User: The target is odorant-binding protein 5 from Osmia.

Target sequence: MAVAINAEPDDVYLDLMKDQLIHCAKKNGLTEKTPKEIFYNELERGEEKASCLVECTMKLRSFIKDSKINLDNVQEFLKIVHADEPDLLKQKQKTAVDCFDKVKDIDGCKMAFSYVKCFMEN

Starting nanobody sequence: QVQLQESGGGLVQAGGSLRLSCAVSGSSFYYLTMGWYRQAPGKQREFVASIKEFGSTNYRDSVKGRFTISRDNAKNTVYLQMNSLKPEDTAVYYCNALRKQYRGGYGSQDYWGQGTQVTVSS

Folding the sequences together gives this model.
Amino acid sequence: MAVAINAEPDDVYLDLMKDQLIHCAKKNGLTEKTPKEIFYNELERGEEKASCLVECTMKLRSFIKDSKINLDNVQEFLKIVHADEPDLLKQKQKTAVDCFDKVKDIDGCKMAFSYVKCFMEN
Amino acid sequence: QVQLQESGGGLVQAGGSLRLSCAVSGSSFYYLTMGWYRQAPGKQREFVASIKEFGSTNYRDSVKGRFTISRDNAKNTVYLQMNSLKPEDTAVYYCNALRKQYRGGYGSQDYWGQGTQVTVSS
């Protein structure tokens, strides 16, 4: 793989979801910037605004179905991303389950943002 | 490599305020958990405050309500607002950055600044 020192782990998630994030950003009238800039600019304007961008993106990736986190699809995504990293995969899969339990009584955009925040921060 | 530069320390009367800044370069600021630690002469370095990439904060009990950590992702800077300062707050304050590894061969990495002196006179 030609990508070296500049490929960061968080960029992998955003890179794999970038088309969905850009689509959802354009749907909400946002400028064309990197996925990272789009997301963090919205976060700086307030969690409420970022939350619906996150929900839109997750729905397009089928991580949300019927107003709930689709944990099976999240777990399959993690298996693909961390295929060569079994200890890290196990850690991320546990975090995905723990965070699912934390948001089970929340709906909509709040649920989506709370899940991503929980998963990324833990 | 992540590089951290603290500023804003100095001498202040008890009851006064200071704002510490930590400028971050050499890597993406968005993915860092930022923190402040302090060390008084003859004591071990102790945790003061942290802020995760999505804004979750944690504080040492003795500073809760007096200190506020914040981050400005556009300026790649983390701040510590210190109000109602006490002589017991006198220490060298260190900025810390933690980069968690989500993929690849790198583990989590801590980065430290050089420290800035805060002296609170009675």

All structures and outcomes here are predictions, with no experimental measurements behind them.

What does Y31F+F54L+Y102N+R103T do to the nanobody?

Model: The starting design has no reliable docking position, so the old residues have no assignable contacts. The calculation is indifferent to this mutant, and the starting design remains the parent sequence. The mutant cannot be placed reliably either, so it reveals little about these positions.

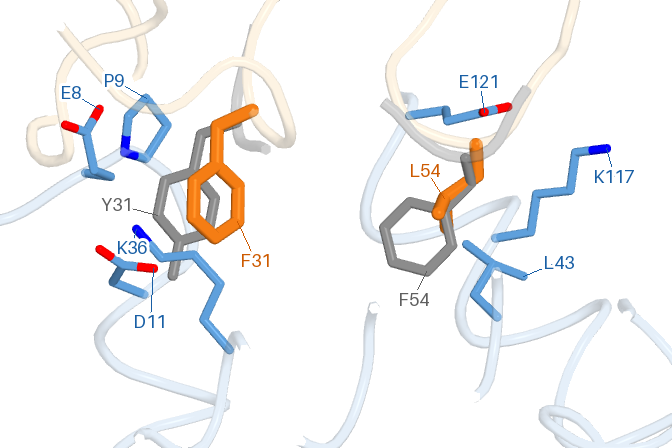
Binder mutations F54L and Y31F with target E8, D11, L43 and E121, showing old side chains in gray, new ones in orange and target residues in blue. In every panel, a dashed line is a polar contact in that particular model; the text goes by what most predictions agree on, which may be fewer bonds.

User: What about Y30R+E53Q+Y102R+G104M?

Model: Again, the old contacts are undefined. This mutant is favored by the calculation and becomes the parent sequence. A defined pose emerges: binder R30 forms a salt bridge with target E44 and rests against Y40, while binder R102 meets target P9, M104 meets P86 and D87, and Q53 grazes the patch around E121. Adding positive charge and removing negative charge probably suits this acidic surface, though no single mutation can take the credit.

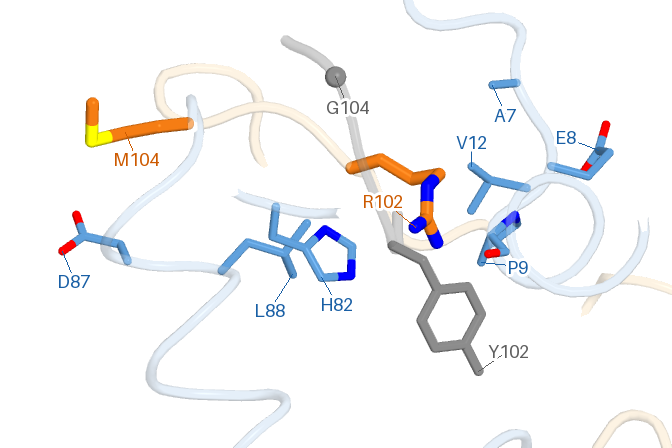
Binder Y102R and G104M with target E8, P9 and D87.

User: How does Y31A+S56A+R102Q+R103T fare?

Model: Binder Y31 lies against target E8 and Y40, S56 hydrogen-bonds to target E121, and the arginines touch target P9 and, lightly, E85. The set is predicted to be very damaging. The pose becomes uncertain, plausibly because a ring, a bonding hydroxyl and positive charge disappear together.

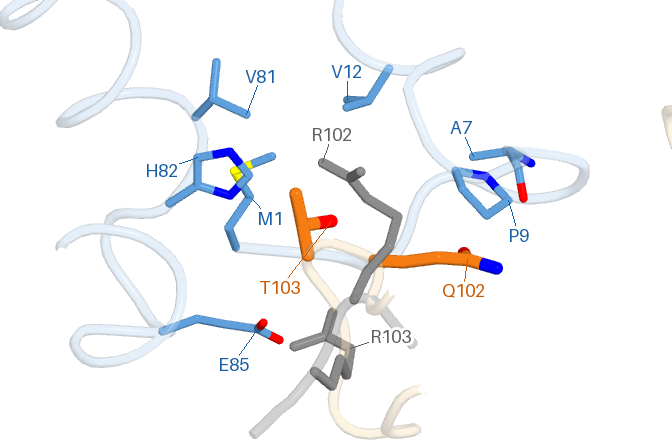
Binder R102Q and R103T with target P9, H82 and E85.

User: And R30Y+R102S+M104G+Y106T?

Model: Binder R30 pairs with target E44, R102 and M104 cover target P9, P86 and D87, and Y106 has no lasting partner. The calculation disfavors the mutant. It has no dependable placement, perhaps because it strips away much of what arrived with the defined pose.

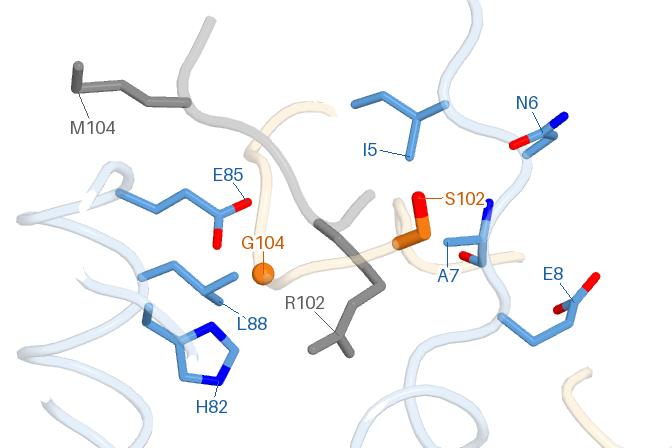
Binder R102S and M104G, overlaid on the parent pose, with target E8, E85 and L88.

User: What happens with R30L+R99Q+R102N+Y106F?

Model: Binder R30 and R99 form salt bridges with target E44 and E8, R102 touches target P9, and Y106 makes no regular contact. This combination is predicted to be damaging. No clear interface remains, and removing arginines that face an acidic target is a likely cause.

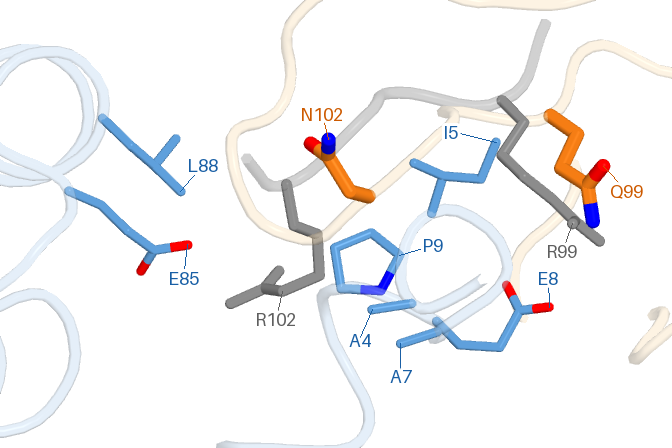
Binder R102N and R99Q with target E8, P9 and E85.

User: What does R30S do alone?

Model: The arginine lies along target Y40 and pairs with E44. Serine is strongly disfavored by the calculation. The nanobody loses its settled position, which shows that position 30 matters in itself. Serine presumably lacks both the reach and the charge for this patch.

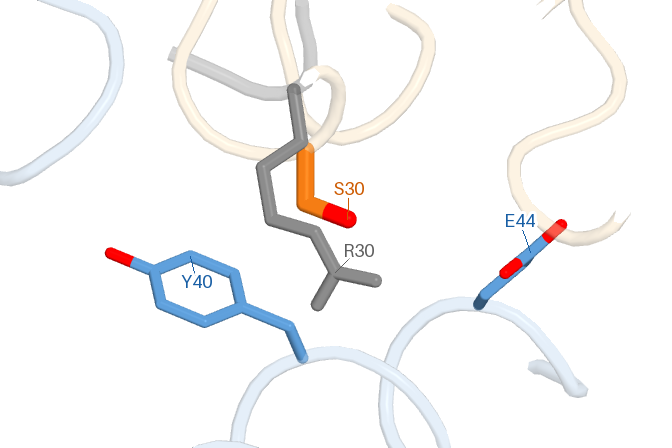
Binder R30S with target Y40 and E44.

User: How about S28E+R30Q+R99N+R103N?

Model: Binder S28 and R103 skim target E8 and E85, while R30 and R99 pair with target E44 and E8. The predicted damage is severe. Docking becomes unreliable, possibly because the salt bridges go just as a new glutamate arrives near target E8.

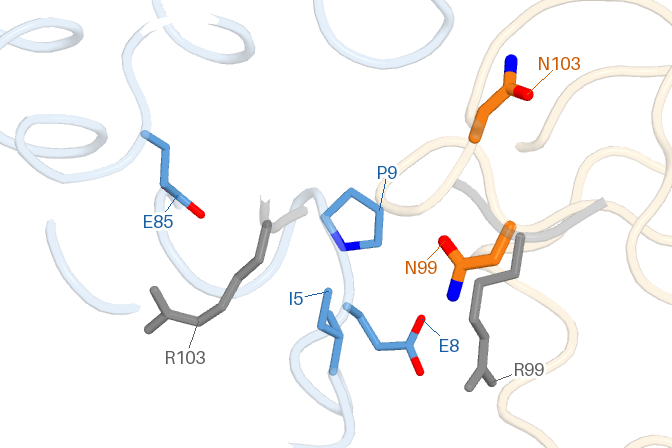
Binder R103N and R99N, overlaid on the parent pose, with target E8, P9 and E85.

User: And S28A+G55S+S56F+R103N?

Model: Binder G55 and S56 both hydrogen-bond to target E121 through their backbones, and the serine adds a side-chain bond. S28 and R103 only brush the target. The calculation heavily disfavors this mutant, and its contacts cannot be assigned. Larger side chains may distort the turn that holds target E121.

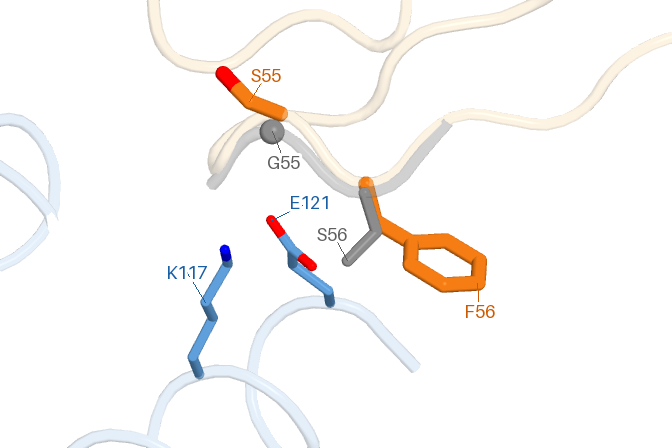
Binder S56F and G55S with target K117 and E121.

User: What about S56P?

Model: Serine holds target E121 with both backbone and side chain. Proline is predicted to be highly damaging, leaving no trustworthy pose. It has neither a backbone NH nor a hydroxyl, so it probably forfeits both bonds.

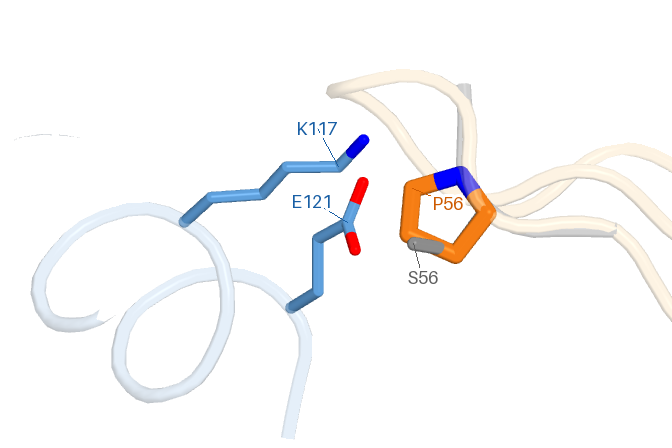
Binder S56P, overlaid on the parent pose, with target K117 and E121.

User: What comes of Y31M+F54I?

Model: Binder Y31 contacts target E8 and Y40, and F54 nestles among target Y40, L43, K117, M120 and E121. The pair is sharply disfavored by the calculation. No stable placement emerges. Aliphatic side chains may be poor substitutes for flat rings here, although either mutation could be responsible.

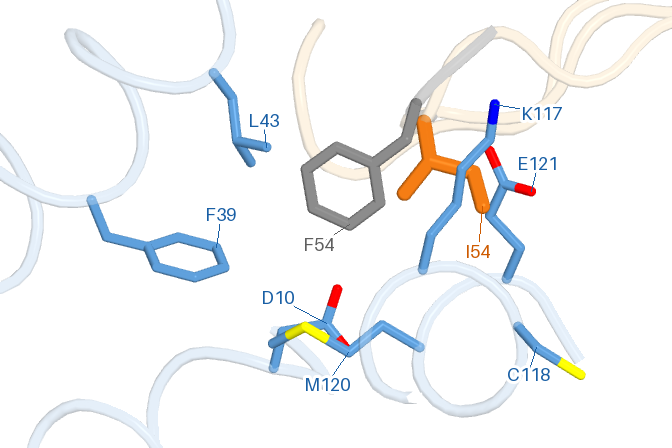
Binder F54I, overlaid on the parent pose, with target L43, K117, M120 and E121.

User: And R30K+G55L?

Model: Binder R30 engages target Y40 and E44, and the G55 backbone bonds to target E121. This mutant is predicted to be damaging, and its pose is unresolved. Lysine keeps the charge but lacks arginine's flat bonding group, while leucine may strain a turn suited to glycine. The effects cannot be separated.

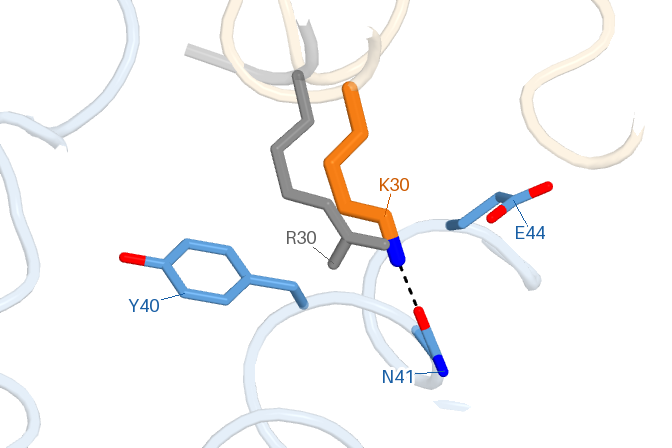
Binder R30K with target Y40, N41 and E44.

User: How does S56T+D110N fare?

Model: Binder S56 bonds to target E121, whereas D110 has no persistent contact. The pair is predicted to be highly advantageous and is carried into the parent sequence. T56 keeps the side-chain bond, though not the backbone one. Binder R103 gains packing against target P9 and a bond to the V81 backbone, and the binder's M104 backbone bonds to target E85. Meanwhile, binder R30 loses its bridge to target E44, and Y31 leaves target Y40. Threonine may stiffen the turn, and removing aspartate may ease repulsion from the acidic target, but neither effect is isolated.

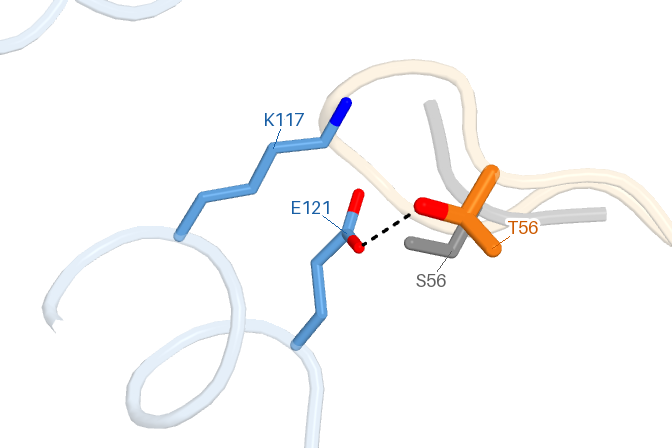
Binder S56T with target K117 and E121.

User: What does R30L do in this background?

Model: Here the arginine simply rests against target Y40. The calculation strongly disfavors leucine. L30 touches target K36 and Y40, binder Y31 gains a bond to target K36, and F54 trades target E44 for F39. These contacts do not explain the drop, though lost positive charge near the target's glutamates might.

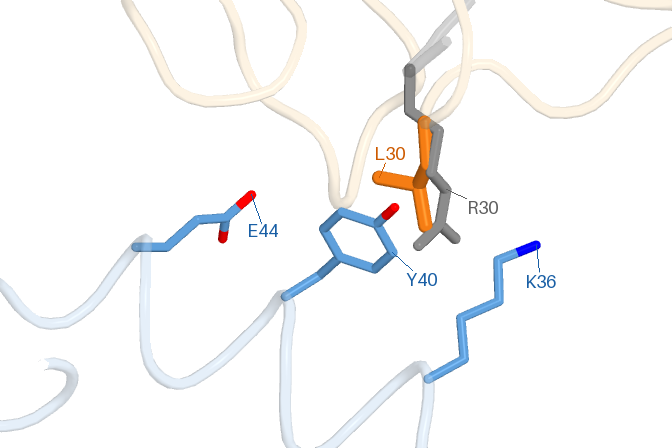
Binder R30L with target K36, Y40 and E44.

User: What about L32I+K52R+Q53F+M104G?

Model: Binder L32 has no consistent partner, K52 bonds to target N122, Q53 grazes target D10, M120 and E121, and M104 contacts target I5 and E85. The mutant is predicted to be severely damaging. It cannot be docked with confidence, perhaps through crowding near target E121 or a loop loosened by glycine.

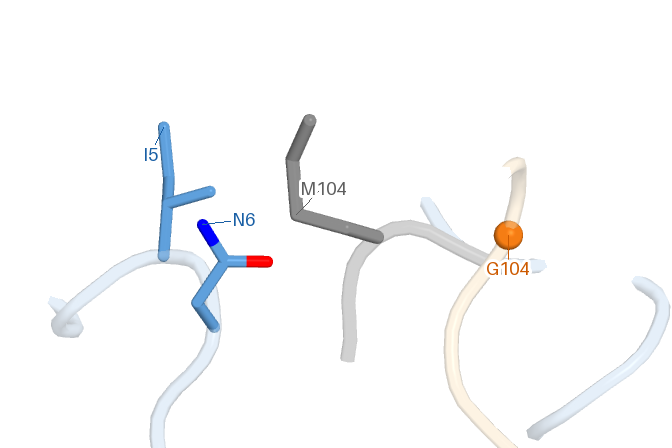
Binder M104G, overlaid on the parent pose, with target I5 and N6.

User: And Y31H+T56V?

Model: Binder Y31 lies against target E8 and hydrogen-bonds to D11, while T56 bonds to target E121. This pair is heavily disfavored by the calculation. H31 touches target E8 and Y40, and V56 still meets E121, but both hydrogen bonds vanish. Binder R30 gains salt bridges to target E37 and E44, while binder N73 loses its bond to E44. The missing hydroxyls probably outweigh the new bridges.

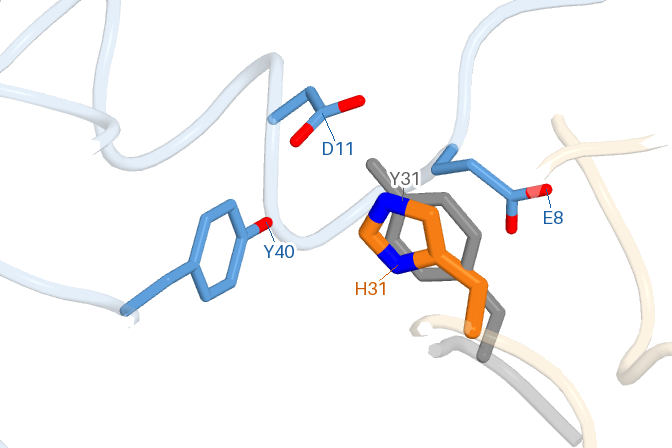
Binder Y31H with target E8, D11 and Y40.

User: What happens with G55H+T56H+R102Y+R103L?

Model: Binder G55 and T56 hold target E121, R102 makes only glancing contacts, and R103 pairs with target E85 and bonds to the V81 backbone. Heavy damage is predicted. No convincing pose survives, plausibly because the mutations disturb polar anchors in both CDR2 and CDR3.

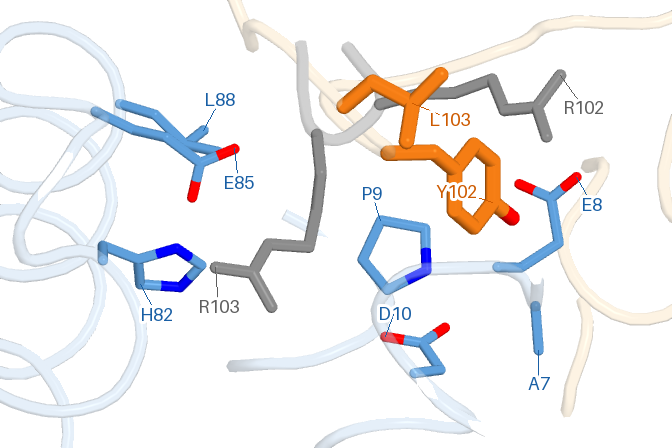
Binder R103L and R102Y with target E8, P9, H82 and E85.

User: How about F29L?

Model: Binder F29 sits in CDR1 without a sustained target contact. Leucine is strongly favored by the calculation and joins the parent sequence. It has no steady partner either, but binder R30 now bridges to target E37 and E44, and Q53 bonds to the target's M120 backbone. Binder N73 loses its bond to target E44. Leucine may act indirectly by letting the loops settle differently. The bridges alone are unlikely to be the whole explanation, since Y31H+T56V also gains them.

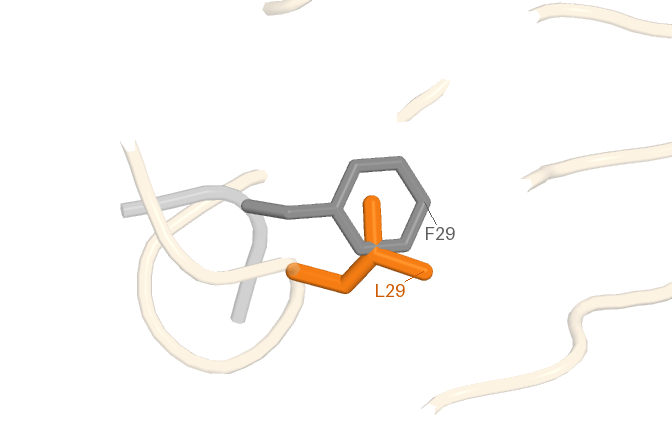
Binder F29L, with no target residue close enough to be drawn.

User: And Q53Y+R103Y?

Model: Binder Q53 bonds to the target's M120 backbone. R103 lies among target A7, P9, V12 and H82, bonding to the A7 and V81 backbones and pairing with E85. The tyrosines are predicted to be very damaging. The interface is no longer well defined, probably because rigid, neutral rings cannot reproduce the bonds of these flexible side chains.

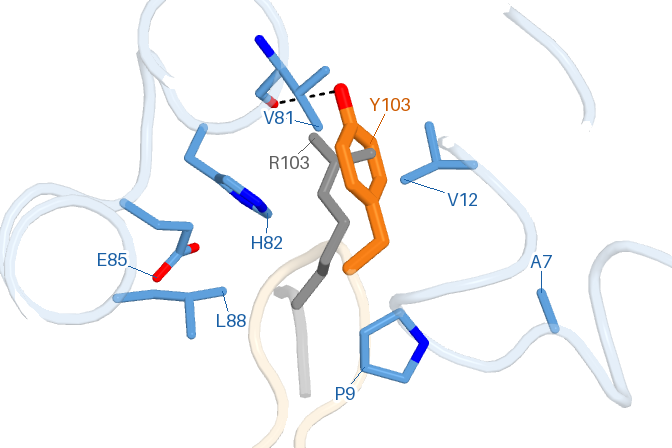
Binder R103Y with target A7, P9, V81, H82 and E85.

User: Which design comes out best overall?

Model: It is the parent sequence carrying F29L+Y30R+E53Q+S56T+Y102R+G104M+D110N, numbered sequentially along the chain rather than by an antibody scheme. The calculation greatly favors it over the start and models its interface with confidence.

Final sequence: QVQLQESGGGLVQAGGSLRLSCAVSGSSLRYLTMGWYRQAPGKQREFVASIKQFGTTNYRDSVKGRFTISRDNAKNTVYLQMNSLKPEDTAVYYCNALRKQRRMGYGSQNYWGQGTQVTVSS

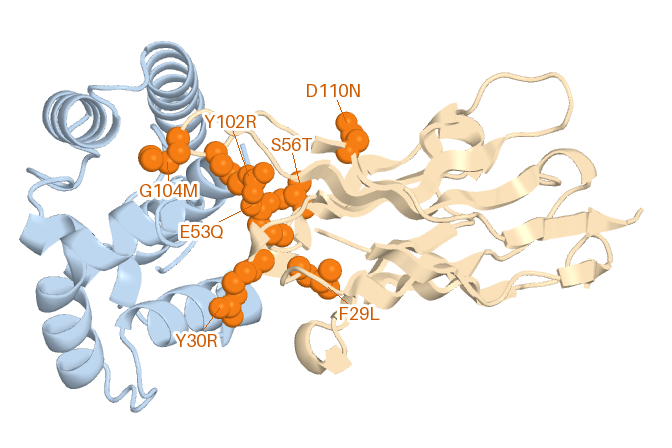
The whole final complex, with the target in pale blue, the binder in pale orange and side chains that differ from the start as orange spheres.

User: What does this target want from a binder?

Model: The predictions favor positive charge and hydrogen-bond donors facing its acidic residues. Binder R30 pairs with target E37 and E44, R99 with target E8, and R103 with target E85, while Y31 offers a hydroxyl to target D11.

In CDR2, they favor aromatic F54 against target Y40, L43 and M120, with polar K52 and Q53 bonding to target N122 and M120. Glycine at binder position 55 and a small hydroxyl side chain at 56 cradle target E121. Away from direct contact, leucine is preferred to phenylalanine at 29.

The calculation disfavors serine or leucine at 30 and proline at 56, each as a single mutation. The other warnings come from combined mutations and are less certain: avoid bulk at 55 and 56, loss of the rings at 31 and 54, loss of the hydroxyls at 31 and 56, and removal of the CDR3 arginines.